Client: The target is a CUB domain-containing protein from Ovalentaria: LWLSINCNVVLTEAQGDFTSPCYPQKYPNSHTCKWTMQAPTGFIIQLSFLDFELEEAQDCMYDRVVVNTGSTESKFCGLTARGLTLNSTRNVMEVSFISDFSIQKKGFTVSFQHDLKQAVGMLL

The starting nanobody, numbered sequentially, is: QVQLVESGGGLVQAGGSLRLSCAASGFTGRIDSDYWYRQAPGKEREWVAAIYVSNGNTRYADSVKGRFTISRDNAKNTVYLQMNSLKPEDTAVYYCNVLLEEEPGIYGFYWGQGTQVTVSA

The predicted pose of the binder on its target:
């Protein structure tokens, strides 16, 4: 009945950026995307949300971005991730975006880069 | 393959009730949330109800609040829509829609084929 577009992207470049669909126009309803950032062993990924606006909801149940740093999984909606920087614990970071049936907003834009682990963090 | 099988549609007089079911099978992973949509002839598809598996929370379109109840049987991976006090304007094809997490962090929306509900005056 409808064409389902579920995007799943692997990013291996040492730095880059990505956005929600249609950014800065409103993102579509009923959409899913996953970005997997992979760095070489010995590196971590630093990710920054340069802009962020999703539908606000209790527990971010509706539209949401989920970031998996390797050790934690965090959900964001509303304006909560705007300007936030996150680091992975190992050489992989994953970002998932899910939009549901309701209010669409501008979405988000992300910048990421590979960083060498701090000397102490090599074994932690 | 993912299969969504709706049942329970039919013809009913205004004021009556129907219970729709949608059984999900043929997937790995877990269901994140279930939705019901409907589409009347000549109209755009509209959302009707949602249930979120993690906490059991439900949401309803204003046009059906107080008349429709969404629920699910987690053991059977089956979602229900209890439709009471039906009105002719509820006449539509009702679609089951499921958000699956088949692999960690990989989500997809899946649709059933729909079931006809006709409410006569």
């Amino acid at each position: 009945l409808w064409l389902s577009i579920n995007c799943n992207v692997v990013l291996t470049e040492a730095q880059g950026d990505f956005t929600s669909p249609c950014y800065p126009q409103k993102y579509p309803n009923s959409h899913t995307c996953k970005w997997t950032m992979q760095a070489p062993t010995g590196f971590i990924i630093q990710l920054s949300f340069l802009d962020f606006e999703l539908e606000e909801a209790q527990d971010c149940m509706y539209d949401r971005v989920v970031v998996n740093t390797g050790s934690t999984e965090s959900k964001f909606c509303g304006l909560t991730a705007r300007g936030l920087t996150l680091n992975s614990t190992r050489n992989v970071m994953e970002v998932s975006f899910i939009s549901d049936f309701s209010i669409q907003k501008k979405g988000f834009t992300v910048s990421f880069q590979h960083d060498l682990k701090q000397a102490v963090g090599m074994l932690l | 393959q993912v299969q969504l099988v709706e049942s329970g549609g039919g013809l009913v007089q205004a004021g009556g009730s129907l219970r729709l079911s949608c059984a999900a099978s043929g997937f790995t992973g877990r269901i994140d949330s279930d939705y019901w949509y409907r589409q009347a002839p000549g109209k755009e598809r509209e959302w009707v109800a949602a249930i979120y598996v993690s906490n059991g929370n439900t949401r309803y379109a204003d046009s059906v609040k107080g008349r429709f109840t969404i629920s699910r049987d987690n053991a059977k991976n089956t979602v229900y829509l209890q439709m009471n006090s039906l009105k002719p304007e509820d006449t539509a094809v009702y679609y089951c829609n499921v958000l699956l997490e088949e692999e960690p962090g990989i989500y997809g929306f899946y649709w059933g084929q729909g079931t006809q509900v006709t409410v006569s005056a």

Consultant: All structures and binding effects here are model predictions, not experimental findings.

Client: The first candidate combines p.Tyr35Ile, p.Asn55Met and p.Tyr107Glu. In the binder, Tyr35 touches target Phe101 and Asn55 touches target Met61, while Tyr107 lies against target Thr32 and Ile98, its backbone hydrogen-bonded to Thr32. Do these changes hurt binding?

Consultant: Yes, they are predicted to hurt, and no reliable pose emerges. Losing two aromatic rings may be responsible, but the effects cannot be separated.

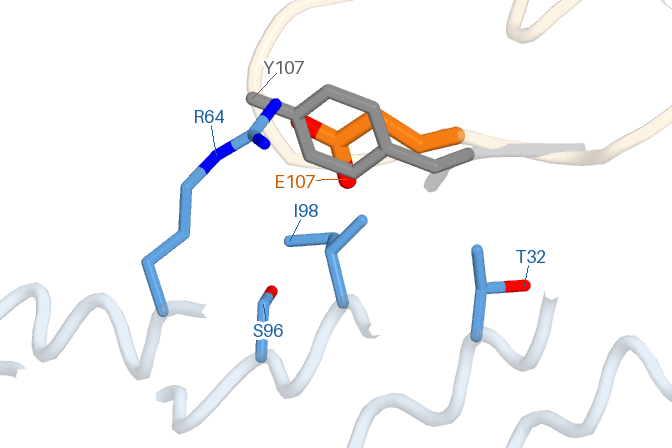
The change p.Tyr107Glu near target Thr32, Arg64 and Ile98, with the old side chain gray, the new one orange and target residues blue. In every panel, a dashed line is a polar contact in that particular model; some don't hold up in repeat predictions, and the text doesn't count them.

Client: Ile106, in the binder's CDR3 loop, rests on target Lys34. Is binding diminished with p.Ile106Leu?

Consultant: No, predicted binding is enhanced, and this becomes the working design. Leucine keeps Lys34 and also reaches target Asn8, probably because it branches farther from the backbone.

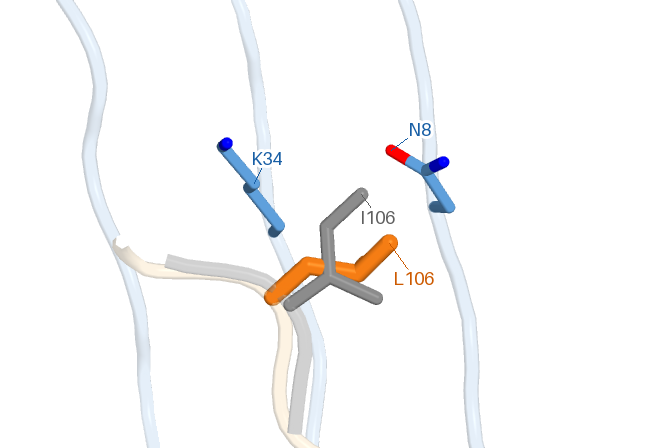
The change p.Ile106Leu beside target Asn8 and Lys34.

Client: Binder Tyr52 sits against target Met61 and Tyr62, Tyr107 against Thr32 and Ile98, and Phe109 against Ser30, His31, Thr32 and Ile98. Would p.Tyr52Arg, p.Tyr107Phe and p.Phe109His hurt how it sticks?

Consultant: Yes, the combination is predicted to hurt. Arg52 forms a salt bridge with target Asp59, but loses Tyr62 and approaches the positive Arg64 and Lys75. His109 hydrogen-bonds to the target's Ser99 backbone but retains only Ser30 of its packing partners, while Phe107 keeps the tyrosine's contacts. Repulsion and lost packing may outweigh the new bonds.

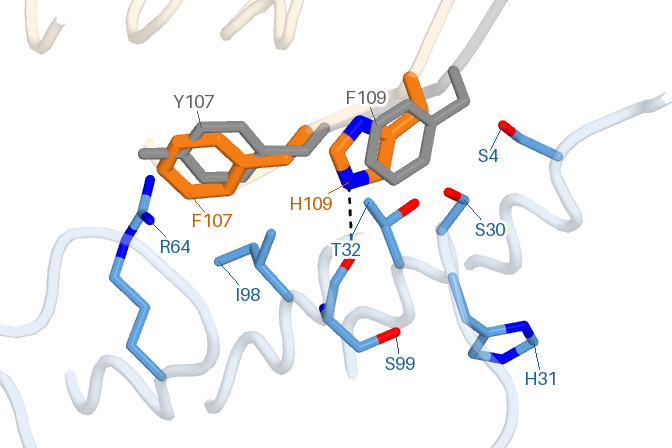
The changes p.Phe109His and p.Tyr107Phe near target Ser30, His31, Thr32, Ile98 and Ser99.

Client: Should I prioritize p.Tyr107Asp, which replaces the ring lying on target Thr32 and Ile98?

Consultant: No, deprioritize it; predicted binding falls sharply, with no dependable pose. This change stands alone, so the position clearly matters. A short, charged side chain presumably cannot cover that partly nonpolar patch.

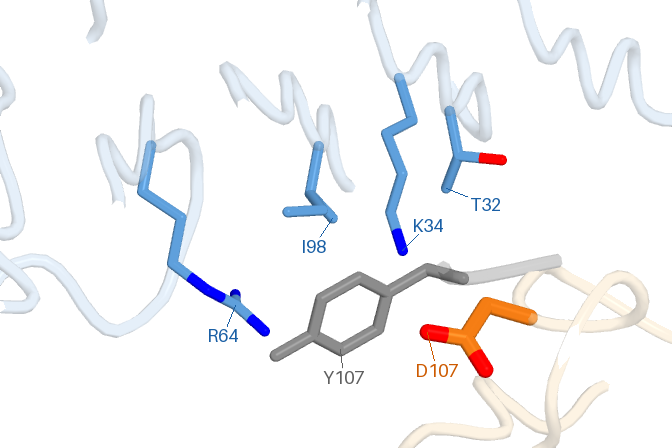
The change p.Tyr107Asp near target Thr32, Lys34, Arg64 and Ile98.

Client: Binder Gly108 only grazes target Asn6 and Thr32. Does p.Gly108Met hurt binding?

Consultant: No, predicted binding is essentially unchanged. Methionine settles against Asn6, so there seems to be room but little to gain. The working design keeps glycine.

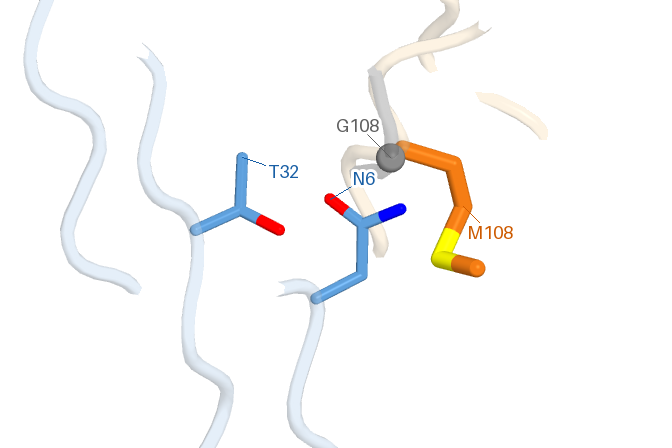
The change p.Gly108Met beside target Asn6 and Thr32.

Client: Arg59, in the binder's CDR2, touches target Tyr62 and Phe101, and Leu106 touches Asn8 and Lys34. Is binding diminished with p.Arg59Val and p.Leu106Asp?

Consultant: Yes, it is predicted to be diminished. Val59 reaches only Tyr62, and Asp106 trades its packing for a salt bridge with Lys34. Surface salt bridges compete with water, so this one may not repay the lost contacts.

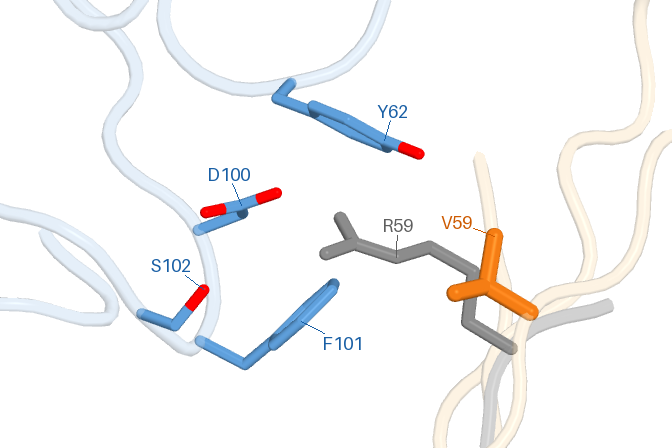
The change p.Arg59Val near target Tyr62, Asp100 and Phe101.

Client: At those same positions, would p.Arg59Thr and p.Leu106Phe hurt how the binder sticks?

Consultant: Yes, they are expected to hurt. Phe106 retains Asn8 and Lys34, but Thr59 reaches only Phe101. Both short replacements at 59 miss one target ring, suggesting that length matters there, though neither is seen alone.

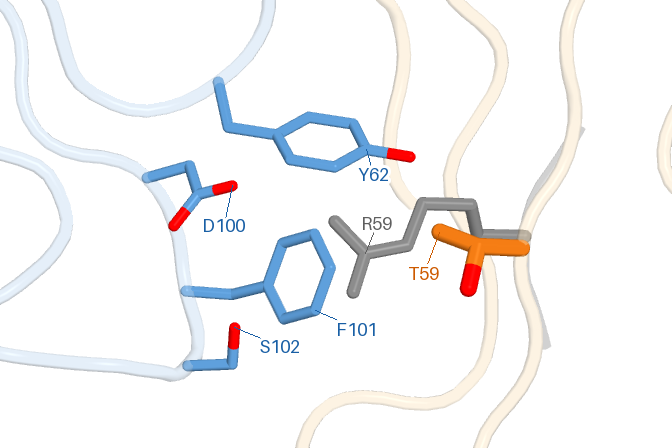
The change p.Arg59Thr near target Tyr62, Asp100 and Phe101.

Client: Binder Tyr52 covers target Met61 and Tyr62, Pro104 makes a backbone hydrogen bond to Lys34, and Phe109 occupies the patch around His31. Should I prioritize p.Tyr52Ala with p.Pro104Asp and p.Phe109Trp?

Consultant: No, deprioritize them; computed binding falls. Ala52 hardly reaches Met61, Asp104 keeps the backbone bond, and Trp109 extends to target Ser99 and Asp100. The binder shifts, its Tyr35 and Trp47 leave target Phe101, and its Glu101 nears the like-charged target Glu73. That rearrangement may explain the loss.

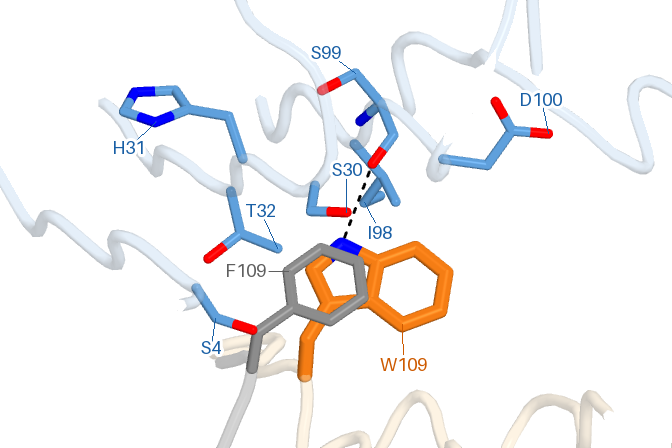
The change p.Phe109Trp near target Ser30, His31, Ile98, Ser99 and Asp100.

Client: Binder Tyr35 meets target Phe101, Leu106 meets Asn8 and Lys34, and Tyr107 meets Thr32 and Ile98. Do p.Tyr35Asn, p.Leu106Glu and p.Tyr107Asp hurt binding?

Consultant: Yes, the predicted loss is large, and the binder cannot be placed with confidence. Asp107 does that by itself, so we learn little about the other two changes.

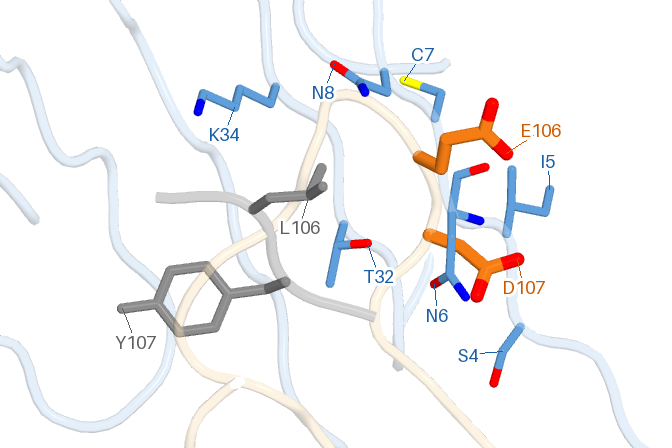
The changes p.Tyr107Asp and p.Leu106Glu, laid onto the earlier design's pose near target Asn8, Thr32 and Lys34.

Client: Again replacing the rings on target Phe101 and on Thr32 and Ile98, is binding diminished with p.Tyr35Glu and p.Tyr107Trp?

Consultant: Yes, it is diminished in the prediction. Glu35 still touches Phe101 and Trp107 adds target Val66 and Ser96, while binder Asn57 loses Met61. A charge against Phe101's nonpolar ring is a plausible cost, although tryptophan's bulk could also contribute.

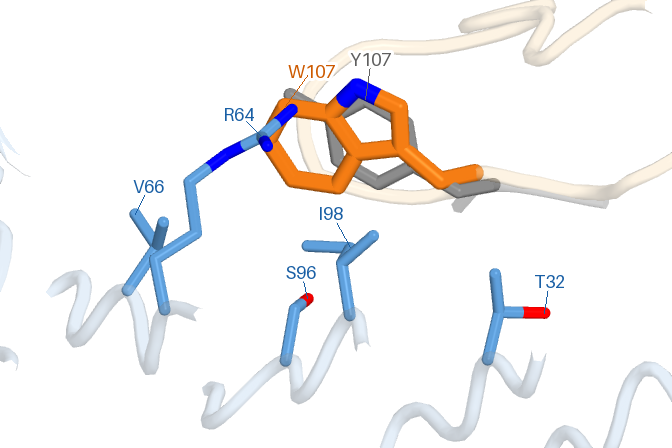
The change p.Tyr107Trp near target Thr32, Val66, Ser96 and Ile98.

Client: Binder Pro104 meets target Lys34 through its backbone, and Phe109 lies on Ser30, His31, Thr32 and Ile98. Would p.Pro104Arg and p.Phe109Tyr hurt how it sticks?

Consultant: No, they should help, actually, and both enter the working design. Arg104 keeps the backbone bond, touches target Asn68 and forms a salt bridge with Glu94. Tyr109 gives up Ile98 but keeps the other three and hydrogen-bonds to the Ser99 backbone. Either change could supply the gain by adding a polar bond while preserving most packing.

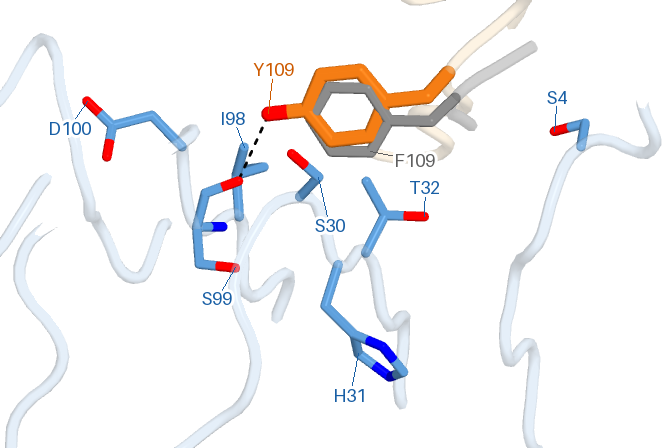
The change p.Phe109Tyr near target Ser30, His31, Thr32 and Ser99.

Client: Binder Gly105 offers just a backbone hydrogen bond to target Ser96. Should I prioritize p.Gly105Leu?

Consultant: Yes, prioritize it; predicted binding rises, so it joins the working design. The bond remains, and leucine nestles among target Lys34, Val66, Val67, Glu73, Glu94, Val95 and Ser96. It probably fills space that glycine leaves empty on these strands, outweighing a lost contact between binder Ala50 and target Phe101.

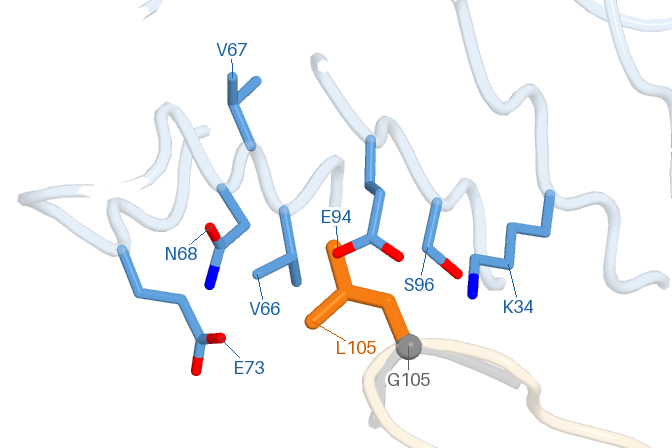
The change p.Gly105Leu among target Lys34, Val66, Glu73, Glu94 and Ser96.

Client: Besides Leu105 in that space, the binder has Tyr109 bonded to the target's Ser99 backbone, and Arg59 on Tyr62 and Phe101, now with a salt bridge to Asp100. Do p.Arg59Lys, p.Leu105Phe and p.Tyr109Ile hurt binding?

Consultant: Yes, they are predicted to hurt badly. Lys59 touches both rings but loses the salt bridge, and Ile109 loses the Ser99 bond. Phe105 packs only against target Val66, Asn68 and Glu73, perhaps because a flat ring fits less well. Any of these could contribute.

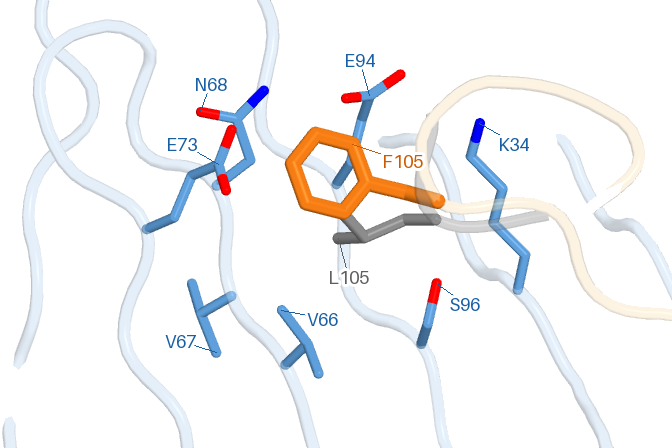
The change p.Leu105Phe near target Val66, Asn68, Glu73 and Ser96.

Client: Binder Asn57 now just brushes target Met61. Is binding diminished with p.Asn57Thr?

Consultant: No, predicted binding is undiminished, but no better. Threonine makes fuller contact with Met61, apparently to little effect, so asparagine stays.

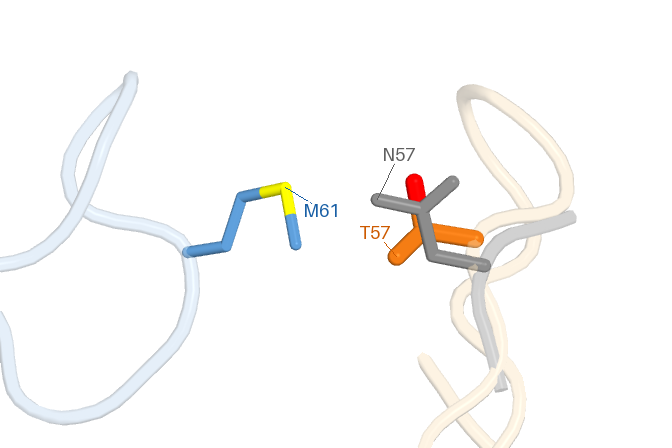
The change p.Asn57Thr beside target Met61.

Client: Binder Leu100 and Glu102 have no consistent target contacts, while Tyr107 lies on target Thr32, Ser96 and Ile98. Would p.Leu100Ile, p.Glu102Val and p.Tyr107Phe hurt how it sticks?

Consultant: No, they are predicted to help, and all are kept. Ile100 still has no regular partner, Val102 skims target Ile5, and Phe107 retains Thr32 and Ile98. Binder Leu106 gains target Ile5 and Tyr110 gains Ser4, while Leu99 loses Ile98 and Leu105 loses Val67 and Val95. The loop may settle differently, but the contacts do not clearly explain the gain.

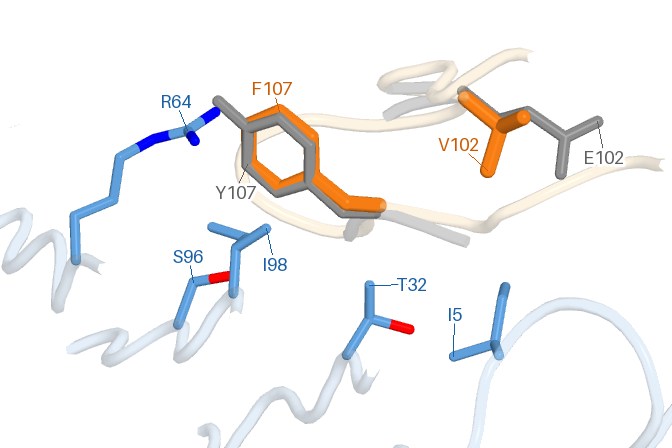
The changes p.Tyr107Phe and p.Glu102Val near target Ile5, Thr32 and Ile98.

Client: Which design is best overall?

Consultant: That one, with a confident modelled interface and far better predicted binding than the start. It carries p.Leu100Ile, p.Glu102Val, p.Pro104Arg, p.Gly105Leu, p.Ile106Leu, p.Tyr107Phe and p.Phe109Tyr, all in CDR3.

Its sequence is: QVQLVESGGGLVQAGGSLRLSCAASGFTGRIDSDYWYRQAPGKEREWVAAIYVSNGNTRYADSVKGRFTISRDNAKNTVYLQMNSLKPEDTAVYYCNVLIEVERLLFGYYWGQGTQVTVSA

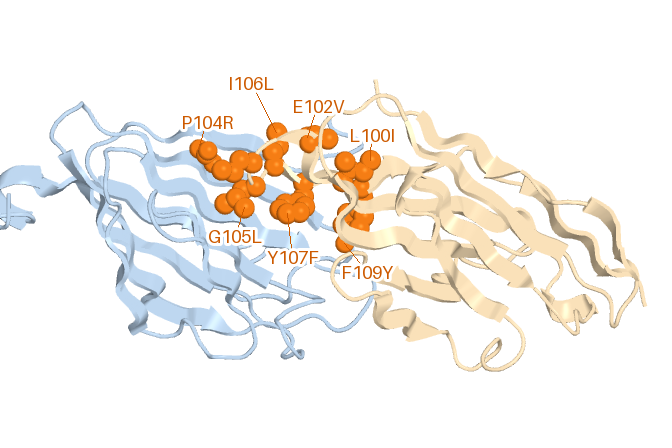
The whole final complex, with the target pale blue, the binder pale orange and side chains that differ from the start as orange spheres.

Client: What does this target want from a binder?

Consultant: The predictions favor a CDR3 whose backbone bonds to target Thr32, Lys34 and Ser96, with well-fitted side chains alongside. The clearest evidence supports leucine at binder 105 near target Val66, leucine at 106 against Asn8 and Lys34, and an aromatic ring at 107 over Thr32 and Ile98. Binder Arg104, reaching target Glu94, and Tyr109, reaching Ser99, are favored as a pair.

Elsewhere, they favor keeping binder Tyr35 and Trp47 on target Phe101, Tyr52 on Met61 and Tyr62, Arg59 across Tyr62, Asp100 and Phe101, and Asp32 paired with Arg64, though no single change isolates these. The changes at binder 57 and 108 make little difference.

Above all, the predictions argue against an acidic residue at binder 107. More tentatively, they disfavor acids at 35 and 106, short side chains at 59, phenylalanine at 105, and giving up packing to gain a salt bridge.